# Binding a periplasmic molybdate-binding protein

The target is a periplasmic molybdate-binding protein from the TACK group.

Target sequence: MGLIASREVELIVRAVGKCYLSCPHCNWNEEIREAYLRESSLELLLDILIGEGYKPEVYFSCPDPLLHPSLSSLISAPIERGLKSTVLVPARTRSDRKAWESLLNASRIFIFSSSIRDLRGSKEFLKFLISNGSDLKLMFLRGSKDDLNQILEFARDMGLELWVAPPLFRIPKVEGLDENLELGKQVAKFMGIYDVRIAFKGDFPFKIIEGPRCEIGCKLLYLDPEGRLGRCPFNAMDQLNSPPLEAIRILDESCERGEGRKFELVPSIKLITGNGEEIYERDLELLSLIEELGSLSQAARTIGATPSSIFKRIRRMEGVLGLRLITSSRGGYLRGGVRLTPECEGLVRRYRELKVSIINRYRLSLMEKLDG

Starting minibinder: GLDPNDVYFVVIMTFNGKEFPVYYIPFDDDENDEEYIELVDEYVSVFFDYILENGDDATEDDFKEYADDYFANR

The predicted pose of the binder on its target:
């Protein structure tokens, strides 16, 4: 890569806030919130990173991303920008066949489990992905040796590549798979912070993920379901309070507790009437989300609310603006599809344009003042 | 100064949990949005200068005076 090399960054995206899994050795940090990542949050972050010359590698992590009502759109956002989307899905997914279709645009899919039972129970799901030509790999989260041996045989029989990993999203002390196992050369990286080595069971090759390796200057970002940005999903103190526009500052700082909160400056937009009635940015974002999804039920799932509460918020906004914002297609607003009115489509477009412009100007002004 | 029957987009900069309204854009005047965006850009720049000079002592009323002075003298 000659004179202009792409800057490396690994972006870990937690699209869904609530976890129903009980993976062994998981000590997931903690405040499980019912939330679904908005596509606009991911798009904003990607556009900021690309604008600074980064080429992010994007990983959609556990919990089960198939529970996100718009996973297909989330997967497509990096792909539309010339990037790859890797998706990690539990073998125990509680999703259905319609949800499985959202994986078909993914660049790479890992199906993870700590149990041969779960993998055997997922054969219909695996066959669906294989028959549609997905780049599919199995990932064993280190559990019992008996399960590992059976999973090795299962992977061989299915013709699937096997990766063996520590429990995801915790910084584990790395334990050898087998004290007598001969490990080959390092052959790859995973999420930018895990080394990948080749190993053999007889003549069957498989890959072992080792790490993470915590280093000063690592280029890792974590995007949570509420659109908050942090450096590291493995340390709760690493700052899930930053908006996406802070991505470059985070990447330039060392990975130390509390360091990234010394200067918080956050732009936002709301509507206000001359007599003081307000429509908050979260309400404008709700309209944008409804436009994307066409459904109050799906919007409610995305933000962790009920369809009736969303309908009430929309009615309040209509009262403040004196405009109709949505129409229904059938069965009423709570049961059928919805569309934004032309006036509302205009409102959402103006909001988005203003938001993008202000973020670009804020970033440029920050660079001038801090560098100067 | 806001007309009680009008709607505005309000650009807000939040510094360490304190909200600072920076500029008001008339909702019903979208034909002039390019001009409003240029003004917002300048106000955001002025706000950034104000925050760098004042830090945690910053207040909405002081920023308004700071901005008024800047634009009177530019």

All structures and effects here are computed from models of the interface, not measured.

## The strands and their flanking contacts

What happens when the binder takes F to Y at position 15 and D to N at position 30?

Prediction: Affinity is expected to stay about the same. On the first strand, Y15 keeps the target's F263 but loses its L265, while loop residue N30 still rests against the target's R350. The starting sequence remains the working design.

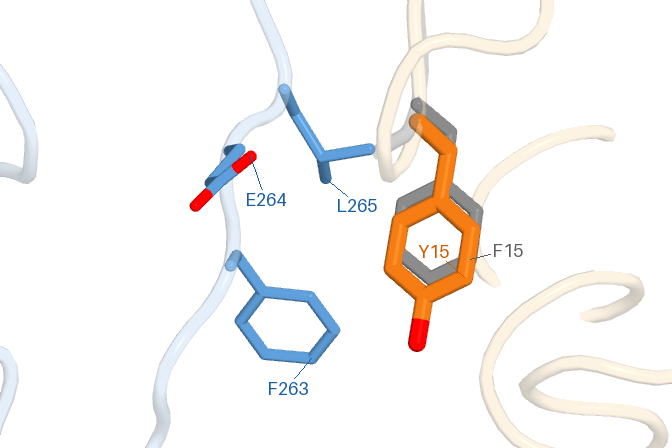
F to Y at position 15 near target F263, E264 and L265, with the old side chain gray, the new one orange and target residues blue. Here and below, any dashes link polar atoms that lie close in one sampled model; a bond that most other predictions lack is treated as absent in the text.

How about I to P at position 25, in the second strand, with F to I at position 47, in the helix?

Prediction: This mutant is expected to reduce affinity. Positions 25 and 47 lose their respective contacts with target L354 and L265, and the binder's P26 loses its backbone hydrogen bond to target R350. Proline may distort the strand, though either replacement could be responsible.

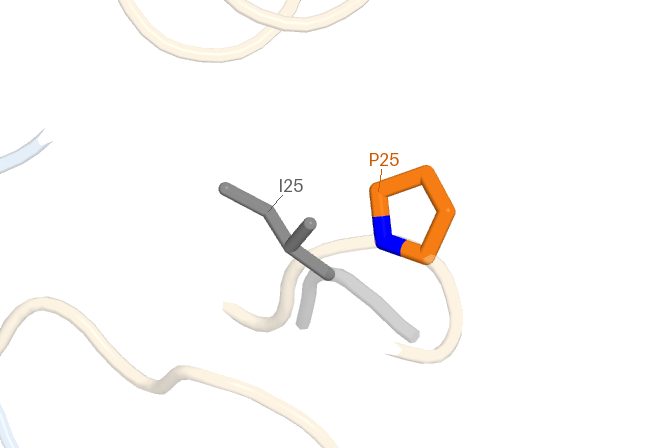
I to P at position 25, with the old binder laid onto the new pose.

What follows from M to Q at position 13 and D to L at position 30?

Prediction: A large reduction in affinity is expected. The mutant cannot be placed reliably on the target, so its contacts are unknown. M13 in the working design lies against target P267 and Y362, where a polar amide may fit poorly, but position 30 could also contribute.

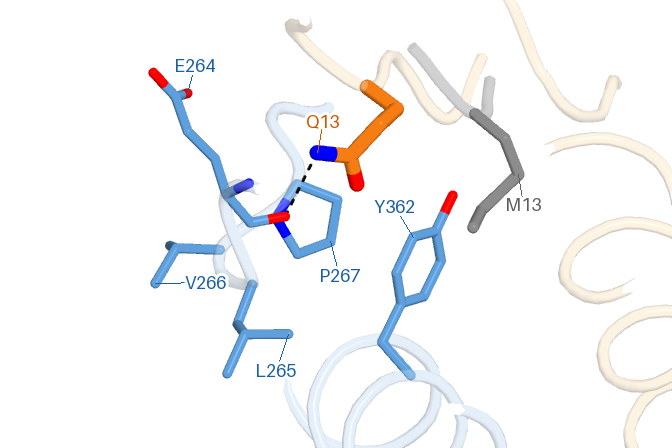
M to Q at position 13, with target E264, L265, V266, P267 and Y362.

Does L to Y at position 2, with I to Q at position 12, make a difference?

Prediction: Little change in affinity is expected. Loop residue 2 shifts from target G274 to L321 and G322. Q12 preserves the backbone pairing with target S268 and adds hydrogen bonds to S268 and K270, suggesting that this strand position accepts a polar side chain.

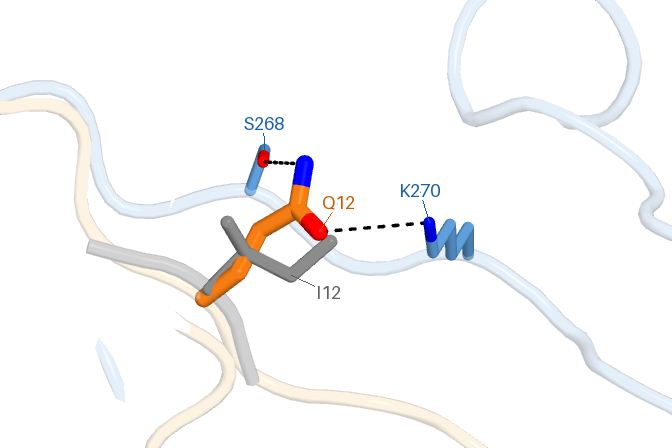
I to Q at position 12 beside target S268 and K270, with the old binder overlaid on the new pose.

## The helix and the loops

Suppose the binder takes D to S at position 6 and D to Y at position 41: what then?

Prediction: Expected affinity holds roughly level. On the helix, Y41 gives up a salt bridge to target R361, but lies against R361 and S365 and hydrogen-bonds to E368. The binder's T14 loses its backbone bond to target V266, so gains and losses may cancel.

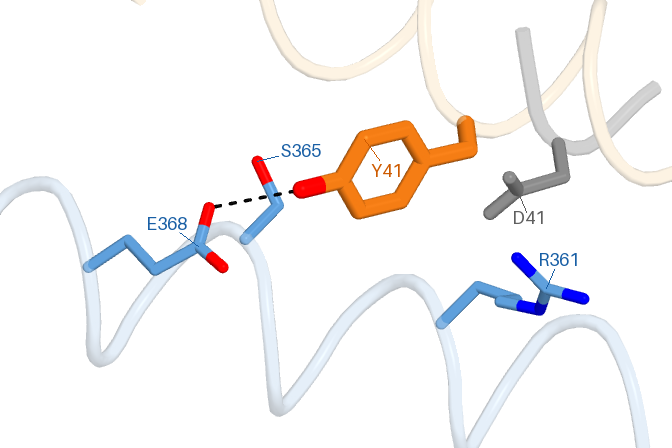
D to Y at position 41, with target R361, S365 and E368.

And what of D to A at position 6 with D to F at position 41?

Prediction: Again, affinity is expected to be essentially unchanged. F41 touches target R361 without a salt bridge. A6, like serine and aspartate, bonds to target G274 through its backbone, which may explain this loop position's tolerance.

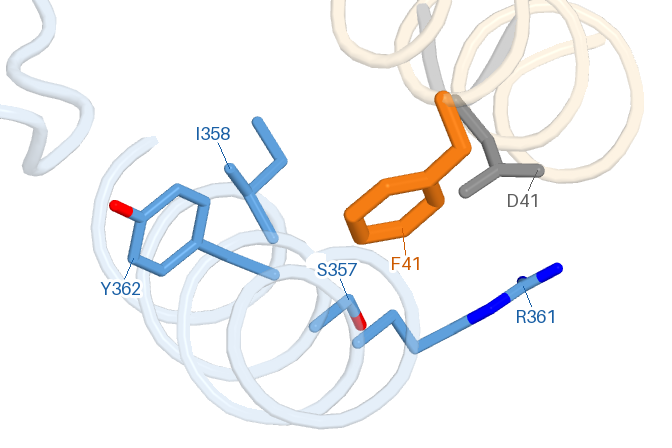
D to F at position 41 near target S357, I358, R361 and Y362, with the old binder superimposed on the new pose.

Where do D to L at position 29 and F to M at position 47 lead?

Prediction: The pair is expected to reduce affinity. Loop residue L29 gains a backbone hydrogen bond to target R350, but binder residues 47 and 15 both lose hold of target L265. Uncovering that hydrophobic side chain may outweigh the new bond.

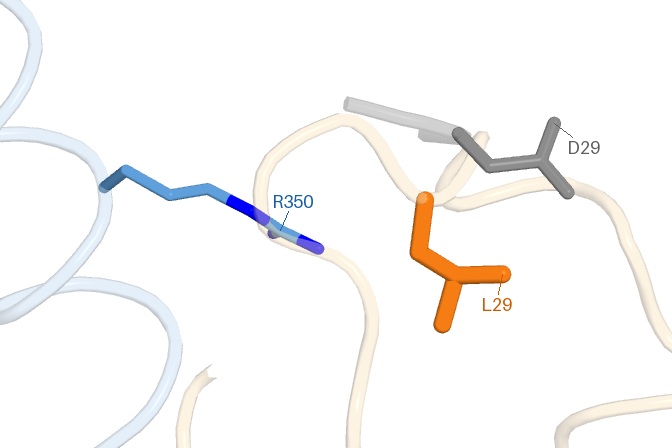
D to L at position 29 beside target R350, with the old binder laid onto the new pose.

What if one loop takes both F to L at position 27 and D to E at position 30?

Prediction: This is expected to enhance affinity, and the mutant becomes the working design. L27 sheds the ring's contacts with target L323 and L347 but keeps its backbone bond to R350. E30 adds a salt bridge to target R349, plausibly through its longer reach, although neither replacement is tested alone.

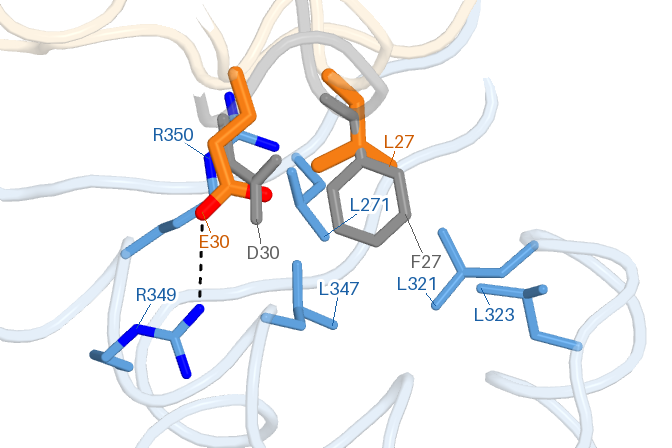
F to L at position 27 and D to E at position 30, with target L271, L321, L323, L347, R349 and R350.

From there, how do L to E at position 27 and F to I at position 47 fare?

Prediction: Reduced affinity is expected. E27 keeps the backbone bond to target R350 and touches L347, and I47 still meets target L265, so local contacts offer little explanation. Elsewhere, the binder's V11, I25 and V40 all lose target L354, hinting at a looser hydrophobic center.

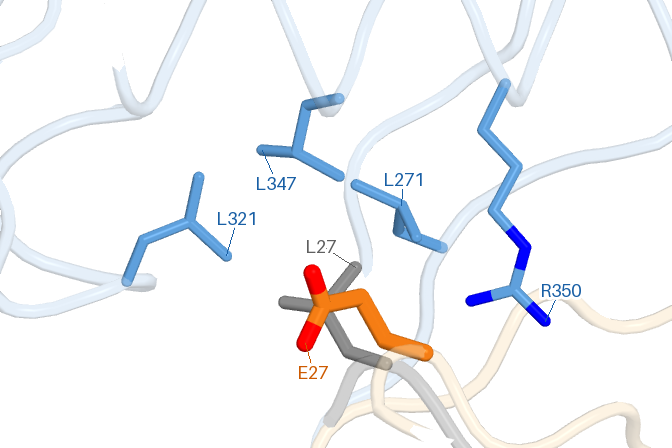
L to E at position 27, with target L271, L321, L347 and R350.

What comes of D to E at position 41 and L to F at position 52, both on the helix?

Prediction: Together they are expected to enhance affinity greatly, and both enter the working design. E41 keeps the hydrogen bond to target S357 and the contact with R361, while F52 meets target K369 as leucine does. The binder's M13 regains target Y362, but such similar contacts hardly explain the size of the effect.

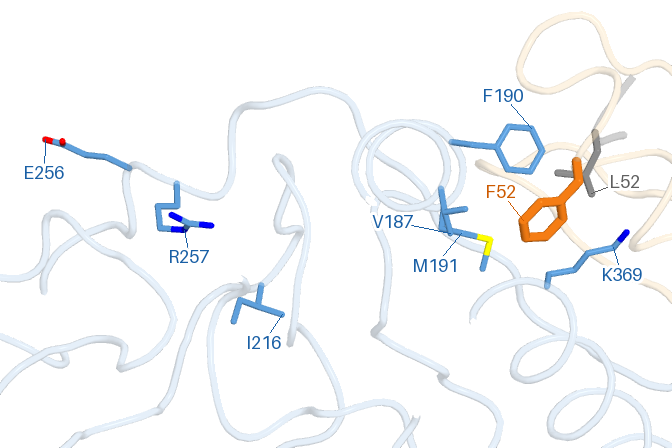
L to F at position 52, with target V187, F190, M191, I216, E256, R257 and K369.

How does the helix respond to F to I at position 48 and I to V at position 51?

Prediction: No appreciable shift in affinity is expected, and the working design stands. I48 retains target L265, Y362, S365 and L366 but loses K369, while V51 picks up target F263. Smaller hydrophobic side chains appear adequate here.

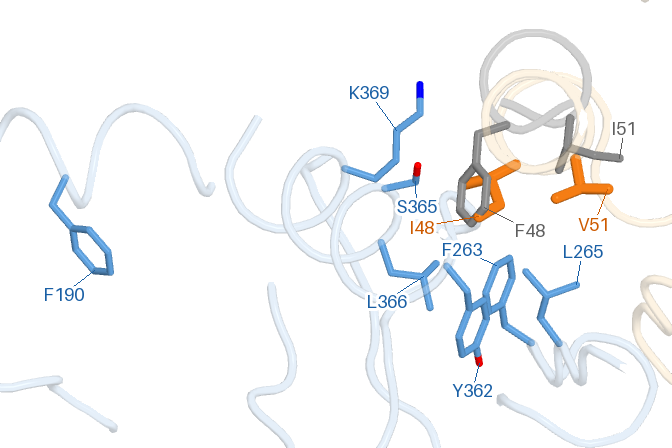
F to I at position 48 and I to V at position 51, with target F190, F263, L265, Y362, S365, L366 and K369.

## The first strand and the neighboring helix

What is the effect of F to H at position 15 with E to K at position 41?

Prediction: These replacements are expected to reduce affinity. H15 only grazes target K262 and F263, whereas phenylalanine sits against F263 and L265, and the binder's N16 loses its hydrogen bonds to the target backbone. K41 drops the bond to target S357 and brings positive charge near R361, so both sites may contribute.

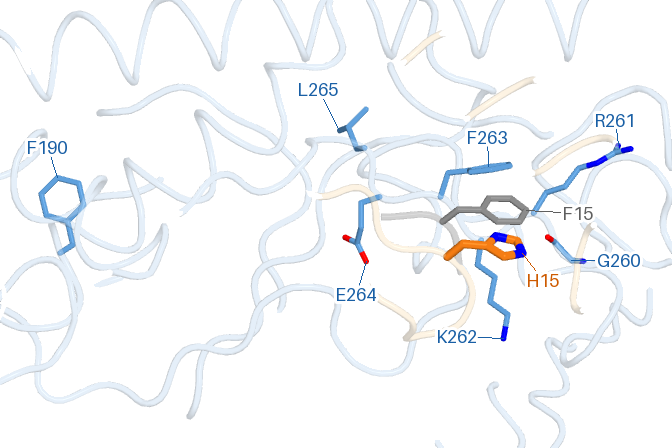
F to H at position 15, with target F190 and G260 through L265.

What about L to A at position 27 with E to F at position 41?

Prediction: Affinity is expected to fall sharply. A27 loses target L347, which L27 touches in the current working design. F41 trades the hydrogen bond to target S357 for contacts with I358 and Y362. Since an earlier mutant tolerates F41, the cost may come from shortening residue 27, losing glutamate specifically, or both.

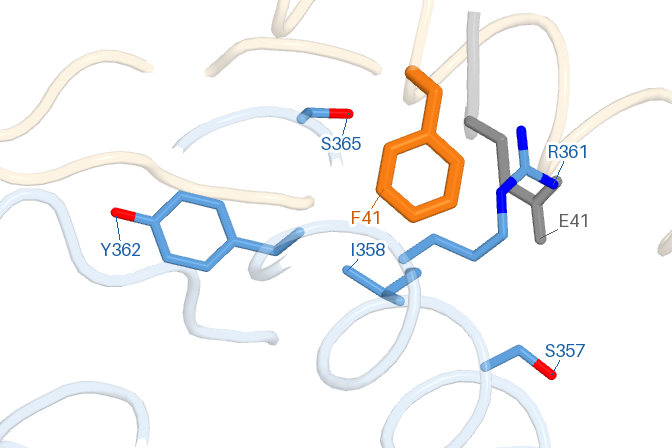
E to F at position 41, with target S357, I358, R361, Y362 and S365.

How does the first strand take F to T at position 9 and I to Q at position 12?

Prediction: The mutant is expected to reduce affinity greatly. F9 nestles among target L271, L347, R350, Y351 and L354, whereas T9 reaches only L271. Q12 keeps its backbone pairing and is tolerated in an earlier mutant, making the vacated pocket the likelier cause.

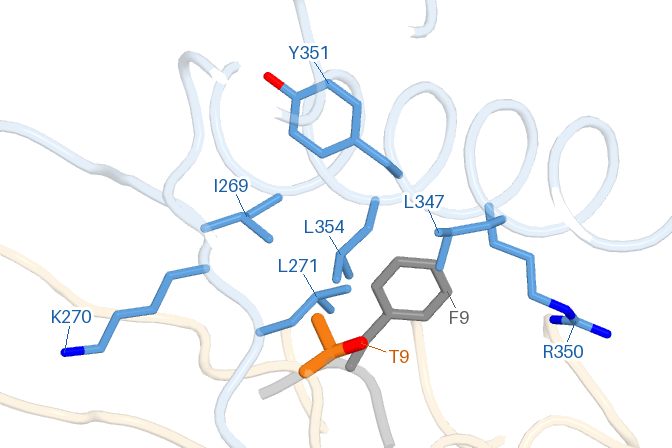
F to T at position 9, with target I269, K270, L271, L347, R350, Y351 and L354.

What do D to G at position 6 and V to A at position 40 bring?

Prediction: Enhanced affinity is expected, and both replacements are kept. G6 preserves the backbone bond to target G274. A40 makes only glancing contact with target L354 and I358, where valine sits firmly, yet the binder's E41 and V44 gain packing against target S357 and I358, respectively. The helix may settle differently, but the contacts leave the cause uncertain.

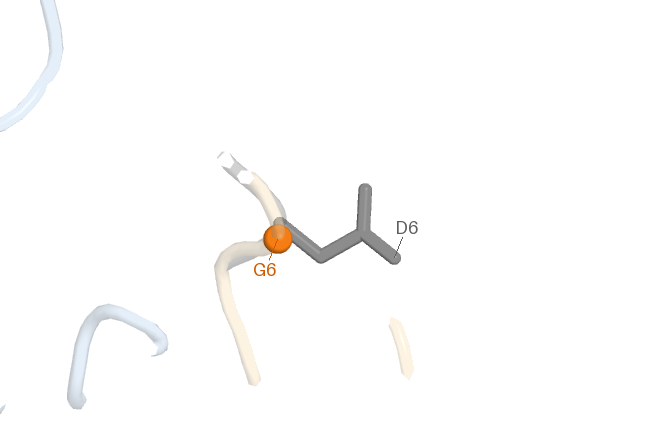
D to G at position 6 of the binder.

## The whole interface

The best design carries G6, L27, E30, A40, E41 and F52, and its predicted affinity is far better than that of the start.

Final sequence: GLDPNGVYFVVIMTFNGKEFPVYYIPLDDEENDEEYIELAEEYVSVFFDYIFENGDDATEDDFKEYADDYFANR

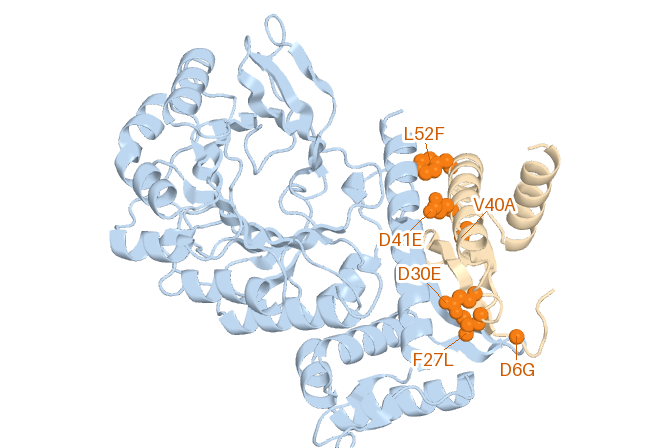
The whole final complex, with the target pale blue, the binder pale orange and side chains that differ from the start as orange spheres.

The predictions favor a binder whose residues 6 to 16 pair, backbone to backbone, along the target from G274 to E264. Hydrophobic side chains appear to anchor this strand: F9 in its pocket, M13 by target P267 and Y362, and F15 by target F263 and L265. In the loop, they favor L27 together with E30, whose acid reaches target R349. On the helix, they favor E41 near target S357 and R361 in combination with F52, a hydrophobic residue at 48, and a small A40 when paired with G6.

They disfavor small or polar substitutes for the strand anchors, proline at 25, alanine or glutamate at 27, lysine or phenylalanine in place of E41, and replacing F47. Each warning rests on paired replacements, so the share of any single position remains an inference.